The target is a coil-containing protein from unclassified Caudoviricetes.

Target sequence: MIIMYSYIFKGKSHTNTSTSYMKSLGMNEDGIEAVLSHKGYCDEKIFTDRANAYKKEADPLYIEWQKEVELGNENSESYRSKWLDKCEEVKGRFKV

Starting nanobody, numbered sequentially rather than by an antibody scheme: EVQLVESGGGLVQAGGSLRLSCVASGIDISNNYMAWYRQPPGNERDWVATIYRGNPVYADSVKGRFTVSRDNAKNTLYLQMNSLEPEDTATYYCWDQFNDIWGQGTLVTVSS

Predicted structure:
């Protein structure tokens, strides 16, 4: 499930916020300004939720990786990969 | 305008030291996963070190010689490089992994 900004115009959901696209839908300049302002507000919340997901899901893997490196474990690179993969998964769930 | 700007690179003889800086503007990096990478001439970017708050992790090739740190009041990430070798020659980049932002890089050349 991907979390990203969307808006409703003429009963349909849209995710494309380029000005040219919104003009092609028939949206006037006041409507375009409202969408872009609302997108800015919503994107701040999406970034915050992404940060919280990092803290909950990625931080434990970072701590595990650091511990394995400190212990001199020769498998420490696999722990780095797990942490990086989780970070990419989180970024993929929260799109701005 | 969100950006990371590296500085402090230059020419140094083997065995020497340099300190690199990465100044962030438009974002607060205090609680982000921050990293240094380097790209040797003609090669891919290699991971050097990562730091989260006060907890660094280093690549084996630099462990004991390089130290990553940050100054949250100045919104700046540092890389102290000691006992430099010609193999450390590369363009060094800082990376804010949370925001997926790279700096432009700073060139370090280590002569024998």
């Amino acid at each position: 499930m991907i979390i990203m900004y969307s808006y409703i115009f003429k009963g349909k959901s849209h995710t494309n916020t380029s000005t040219s696209y919104m003009k092609s839908l028939g949206m006037n300049e006041d409507g375009i300004e409202a969408v872009l302002s609302h997108k800015g507000y919503c994107d701040e919340k999406i970034f915050t939720d992404r940060a919280n997901a990092y803290k909950k899901e990625a931080d434990p893997l970072y701590i595990e990786w650091q511990k394995e490196v400190e212990l001199g474990n020769e498998n420490s690179e696999s722990y780095r990969s797990k942490w990086l993969d989780k970070c990419e998964e989180v970024k993929g769930r929260f799109k701005v | 305008e969100v950006q990371l700007v590296e500085s402090g690179g230059g020419l140094v003889q083997a065995g020497g030291s340099l300190r690199l800086s990465c100044v962030a503007s438009g974002i607060d990096i205090s609680n982000n996963y921050m990293a240094w990478y380097r790209q040797p001439p003609g090669n891919e970017r290699d991971w050097v070190a990562t730091i989260y708050r006060g907890n660094p992790v280093y690549a084996d090739s630099v462990k004991g010689r390089f130290t990553v740190s940050r100054d949250n009041a100045k919104n700046t990430l540092y890389l102290q490089m000691n006992s430099l070798e010609p193999e450390d020659t590369a363009t060094y980049y800082c990376w804010d992994q949370f925001n997926d932002i790279w700096g432009q890089g700073t060139l370090v050349t280590v002569s024998s």

All structures and outcomes here are computed by a structural model, and none has been verified by measurement.

The first step is I51M, in CDR2 of the binder, where the original isoleucine only grazes target Y62. The mutation is predicted to destabilize the complex severely. The model no longer finds a dependable binding arrangement, and the starting design remains the parent. So marginal a contact does not account for the effect. One possibility is that the branched isoleucine braces CDR2 from within, and that a flexible methionine holds the neighboring binder residues T50 and Y52 less precisely.

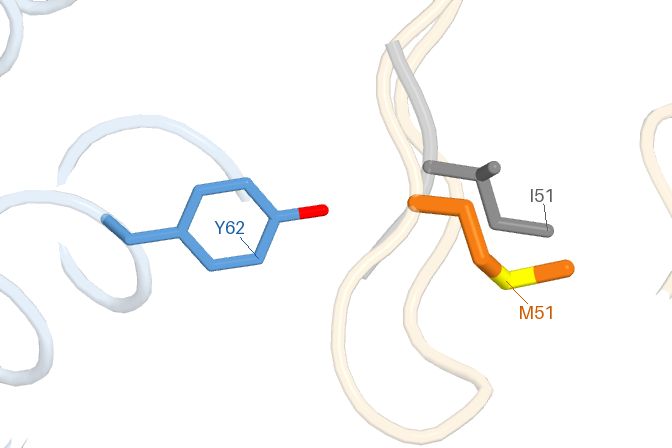
I51M is shown beside target Y62, with the old side chain in gray, the new one in orange and the target in blue, as in all the close-ups. Only one of the repeated predictions is pictured each time, with dashes for its possible hydrogen bonds; the discussion ignores those that don't recur across predictions.

Step 2, V57A, shortens a CDR2 side chain that rests against target W65, Q66 and V69. The prediction is a less stable complex, and the parent is kept. Alanine reaches only W65, and in CDR3 the backbone of binder F98 loses its hydrogen bond to target R50. A lone methyl group is probably too small to cover this largely nonpolar stretch of helix, and the distant loss suggests that the nanobody also shifts a little.

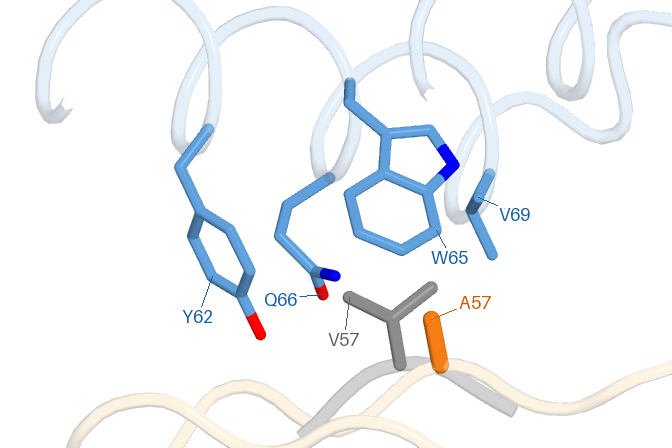
V57A is shown with target Y62, W65, Q66 and V69.

In step 3, D100N replaces a CDR3 aspartate that forms a salt bridge with target K91. This is predicted to destabilize the complex strongly, so valuable an interface position or not, the variant is discarded. It has no well-defined placement on the target. Asparagine has nearly the shape of aspartate but is neutral, so the negative charge appears to matter, although the result cannot show whether it acts through that particular salt bridge.

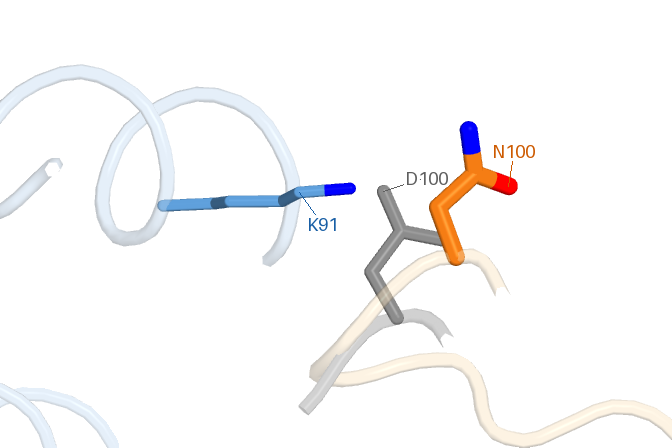
D100N is shown next to target K91.

Step 4 introduces Y52P in CDR2. The tyrosine hydrogen-bonds to target D59, lies against D59 and Y62, and also takes part in a backbone hydrogen bond with Y62. A large destabilization is predicted, and the parent is unchanged. The model cannot settle on how this variant binds. Proline removes the aromatic ring, the hydroxyl and the backbone NH together, while restricting the shape of the loop. Any of these changes could be responsible.

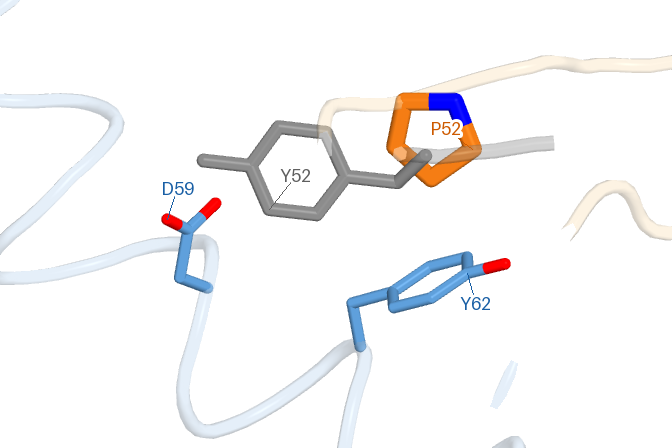
Y52P is shown with target D59 and Y62.

Step 5 is N32Y, at a CDR1 position with no persistent contact to the target. The mutation is predicted to stabilize the complex, and this variant becomes the parent. The new tyrosine makes no lasting contact either, but the interface around it changes. Target Y54 now packs against binder Y33 and forms a hydrogen bond with binder Q97. At the same time, Q97 leaves target W83, binder D100 loses its salt bridge to K91, and binder R53 comes near the similarly charged target K55. The benefit is probably indirect, with the larger ring settling CDR1 and CDR3 into a better fit around Y54. The D100 salt bridge, at least in this background, seems dispensable.

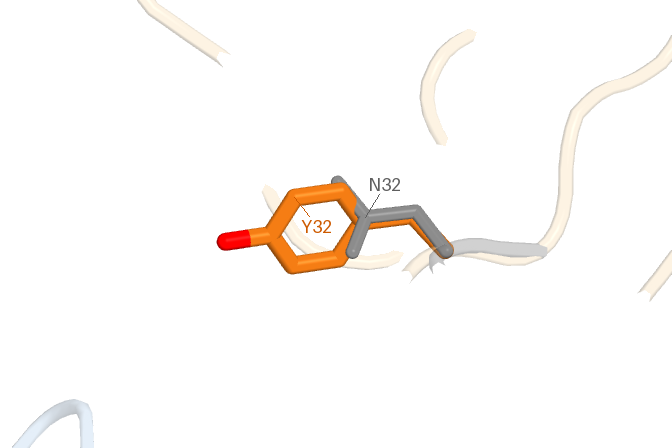
N32Y is shown alone, with no target residue close enough to be drawn.

Step 6 adds N99H in CDR3, where the asparagine makes only glancing contact with target F47. The model predicts a more stable complex, so the parent now carries N32Y+N99H. Histidine packs against F47, and its flat, compact ring plausibly suits the phenyl group better than a small amide does. The charge pairings also change: binder R53 is no longer near target K55, while binder D100 now lies close to the negatively charged target E88. The ring contact is the most direct explanation for the gain, though relief of the R53 repulsion may contribute.

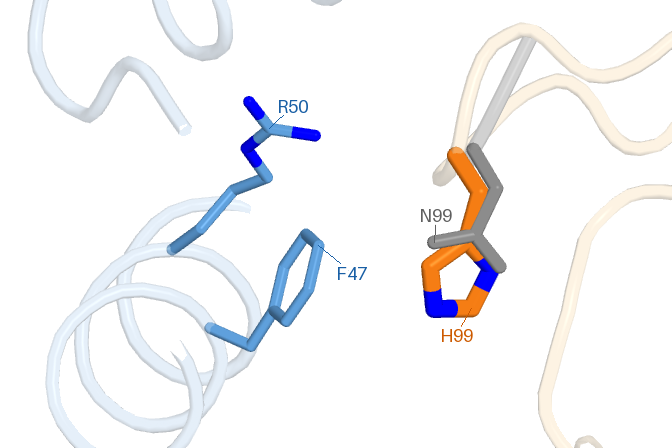
N99H is shown with target F47 and R50.

Step 7 returns to CDR2 with V57M, the valine still lying on target W65, Q66 and V69. Predicted stability is essentially unchanged, and the parent keeps valine. Methionine preserves those contacts and extends to Y62, while binder Q97 regains target W83. However, binder Y33 loses its hydrogen bond to the D59 backbone and its packing on C87, and binder T50 separates from W65. The gains and losses appear to cancel. Taken with V57A, this suggests that the site needs more bulk than alanine supplies but does not reward length beyond valine.

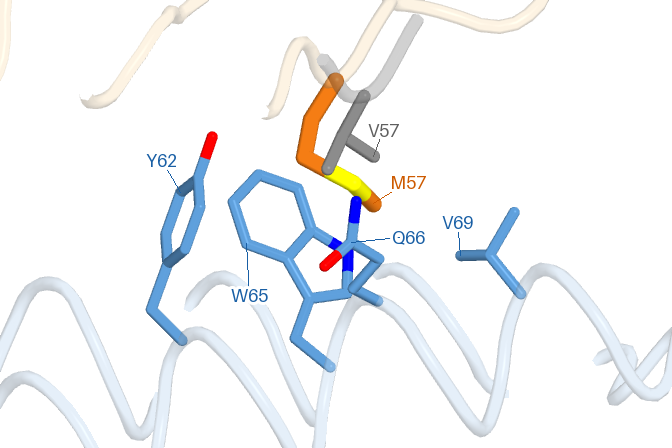
V57M is shown with target Y62, W65, Q66 and V69.

In step 8, Q97M changes a CDR3 glutamine that hydrogen-bonds to target Y54, sits against Y54 and C87, and makes a backbone hydrogen bond with K91. The mutation is predicted to destabilize the complex and is not carried forward. Methionine retains the backbone bond but leaves Y54 and C87 for W83 and L84, and binder T50 also comes to touch W83. Although the new partners are hydrophobic and chemically suited to methionine, they apparently do not compensate for the lost link between the glutamine amide and Y54.

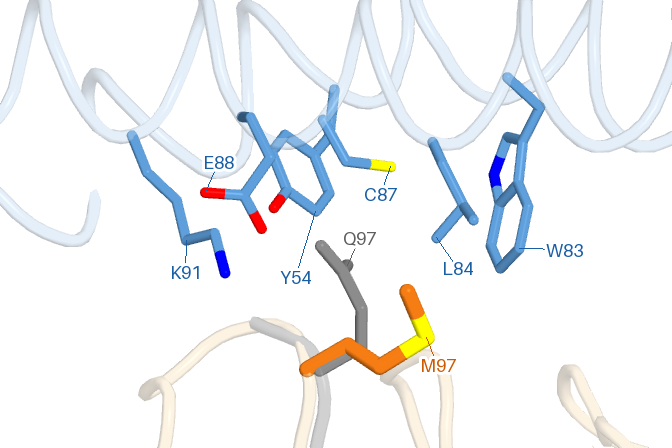
Q97M is shown with target Y54, W83, L84, C87, E88 and K91.

Step 9 is Y33L in CDR1. This tyrosine is nested among target Y54, A58, Y62, W83 and C87, with hydrogen bonds to W83 and to both the side chain and the backbone of D59. The predicted loss of stability is large, and tyrosine stays. No credible bound structure emerges for the variant. Leucine is hydrophobic, but it is shorter, is not flat and has no hydroxyl. It probably can neither fill this pocket between helices nor satisfy the polar groups within it.

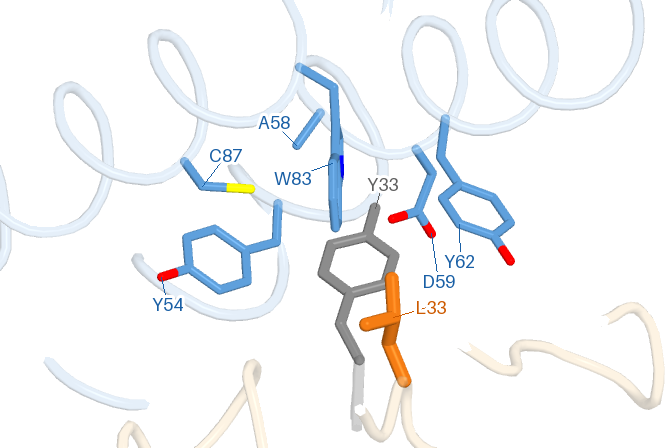
Y33L is shown among target Y54, A58, D59, Y62, W83 and C87.

Step 10, D100M, alters the CDR3 aspartate, whose only notable interaction in the current parent is its closeness to the like charge of target E88. The complex is predicted to be strongly destabilized, and the mutation is rejected. The position of the nanobody on the target becomes uncertain. The contacts do not explain this, since removing a repulsion would be expected to help. As with D100N, the carboxylate is gone, and it may be needed to shape CDR3 or to provide longer-range attraction to basic target residues such as R50 and K91.

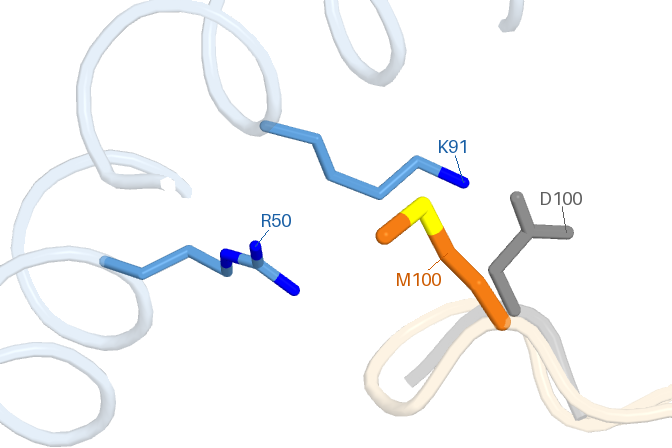
D100M is shown laid onto the parent's pose, with target R50 and K91.

Step 11 tries H99W, enlarging the CDR3 ring that rests on target F47. This is predicted to destabilize the complex, so histidine is retained. Tryptophan also packs on F47 and picks up no other partner, leaving no clear explanation in the contacts. Histidine fares better than both the smaller asparagine and the larger tryptophan, which suggests that a compact ring suits the site and that extra bulk is hard for the loop to accommodate.

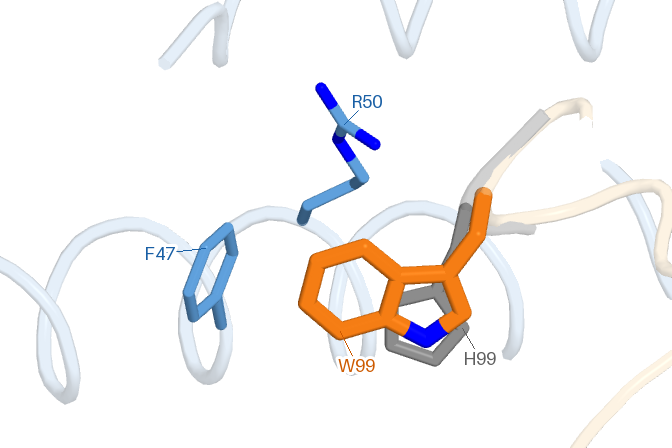
H99W is shown with target F47 and R50.

In step 12, F98H replaces a CDR3 phenylalanine that lies across target F47, R50, A51 and Y54 and forms a backbone hydrogen bond with R50. Predicted stability falls, and the parent stands. Histidine keeps the backbone bond and the contact with Y54 but no longer packs against F47, R50 or A51. The neighboring binder Q97 loses both its hydrogen bond and its packing with Y54, and binder D100 moves away from target E88. The smaller, more polar ring probably covers this helix face poorly and loosens the rest of the loop. Histidine thus seems to suit position 99 but not the more extensively packed position 98.

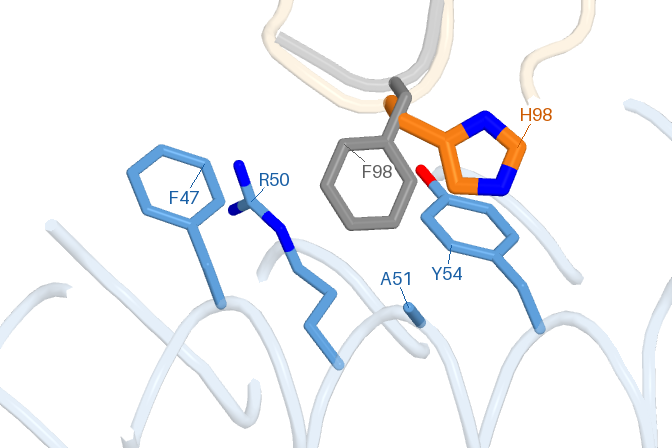
F98H is shown with target F47, R50, A51 and Y54.

Step 13 is N55L in CDR2, where asparagine touches target Q66 and makes a backbone hydrogen bond with Y62. The mutation is predicted to leave the complex about as stable as before, and it is not adopted. Leucine reproduces both interactions. A polar and a nonpolar side chain of similar size appear interchangeable here, probably because the hydrogen bond does not depend on the amide.

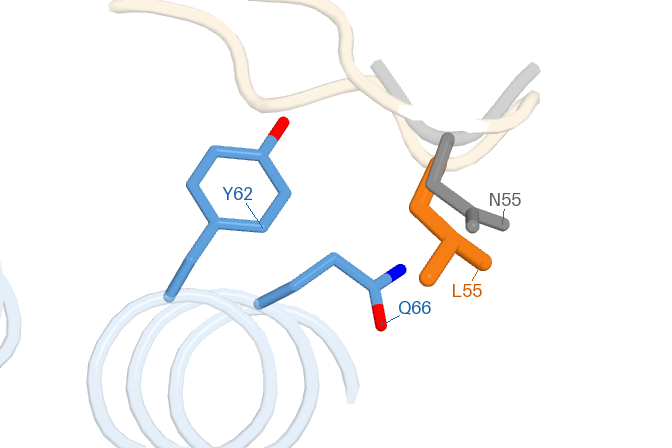
N55L is shown with target Y62 and Q66.

Step 14 places Q97K in CDR3, at the glutamine that engages target Y54 and C87 and shares a backbone hydrogen bond with K91. The model predicts severe destabilization, and glutamine is kept. The variant yields no reliable binding geometry. Like methionine, lysine lacks the amide that pairs with Y54. It also brings a positive charge into a partly nonpolar site near K91, which may explain why it fares worse than methionine even with the acidic target E88 nearby.

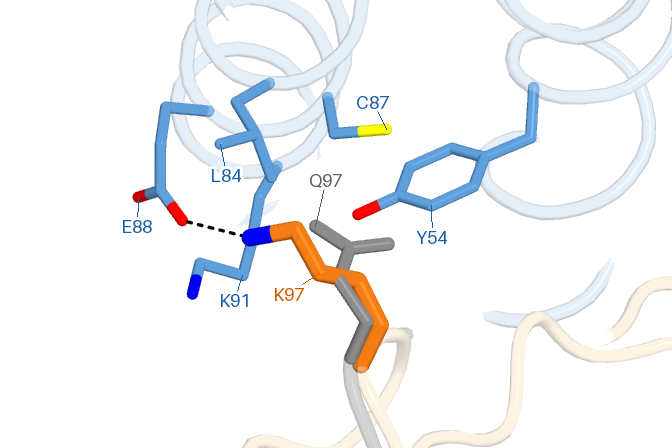
Q97K is shown with target Y54, L84, C87, E88 and K91.

In step 15, N55A trims the CDR2 asparagine that lies against target Q66 and has a backbone hydrogen bond to Y62. No appreciable change in stability is predicted, and the parent remains. The backbone bond switches from Y62 to Q66, binder R53 gains its own backbone hydrogen bond with Q66, and binder V57 stops packing on that residue. The loop seems able to rearrange at little cost. Together with N55L, this suggests that the side chain at position 55 contributes little.

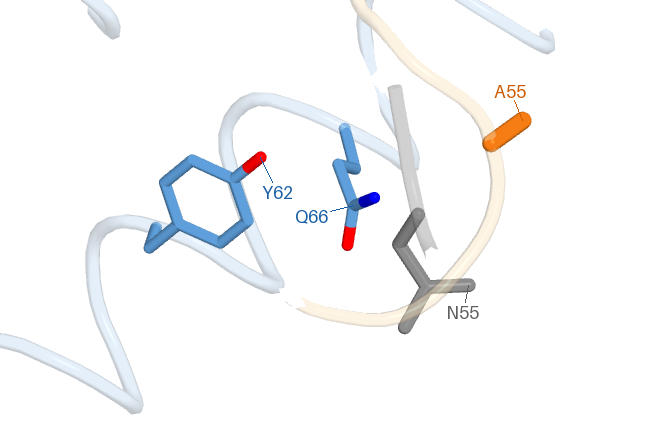
N55A is shown with target Y62 and Q66.

Step 16, D100I, puts a branched hydrophobic residue in place of the CDR3 aspartate near target E88. It is predicted to destabilize the complex greatly and is dropped. The model again fails to place the nanobody with any certainty. Asparagine, methionine and isoleucine differ in shape and polarity, yet all are neutral and all fare very poorly, whether or not the parent has the K91 salt bridge. The carboxylate therefore appears important for a reason that the direct contacts do not reveal.

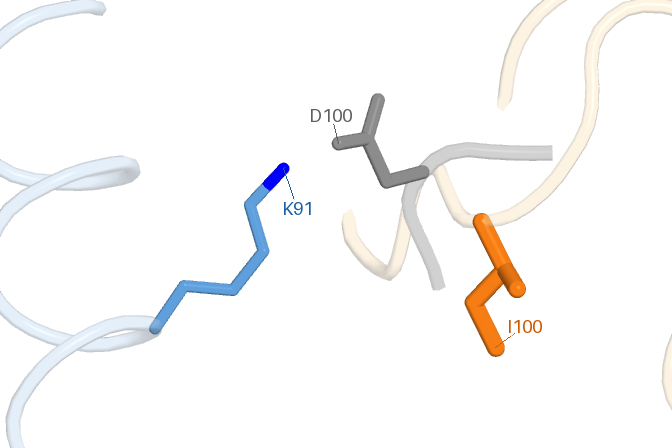
D100I is shown next to target K91.

The best design is N32Y+N99H. It is predicted to form a much more stable complex than the starting nanobody, although confidence in its modelled interface is only moderate.

Final sequence: EVQLVESGGGLVQAGGSLRLSCVASGIDISNYYMAWYRQPPGNERDWVATIYRGNPVYADSVKGRFTVSRDNAKNTLYLQMNSLEPEDTATYYCWDQFHDIWGQGTLVTVSS

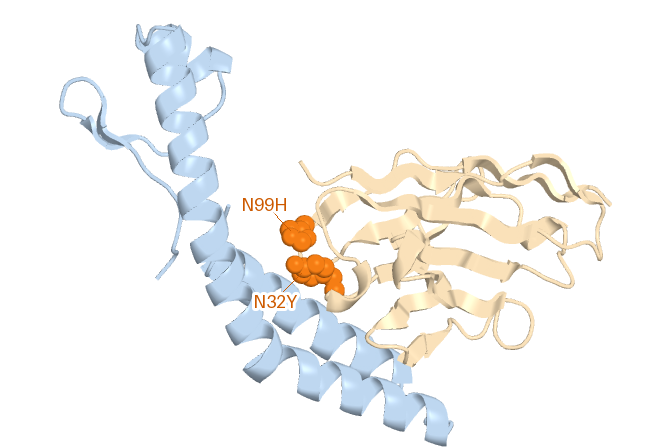
The whole final complex is shown with the target in pale blue, the binder in pale orange and the side chains of N32Y and N99H as orange spheres.

The predictions favor a binder that covers this helical, aromatic-rich surface with well-fitted rings and specific hydrogen bonds. Binder position 33 needs tyrosine to fill the pocket lined by target Y54, A58, Y62, W83 and C87 while bonding to D59. Binder Y52 also engages D59 and Y62, and a nonpolar side chain at least as large as valine suits position 57, over W65 and V69. In CDR3, the preferred residues are glutamine at 97 for target Y54, phenylalanine at 98 for the face running from F47 to Y54, and a compact histidine ring at 99 for F47. Binder Y37, W47, T50 and W95 add contacts with target Y62, W65, R80 and L84, but their importance is untested.

The model also favors tyrosine at 32, isoleucine at 51 and aspartate at 100, although direct contacts explain little of their value, while position 55 tolerates varied side chains. The changes it disfavors are shrinking the residues at 33, 57 or 98, putting methionine at 51 or proline at 52, replacing the amide at 97 (especially with a positive charge), enlarging the ring at 99, and removing the negative charge at 100.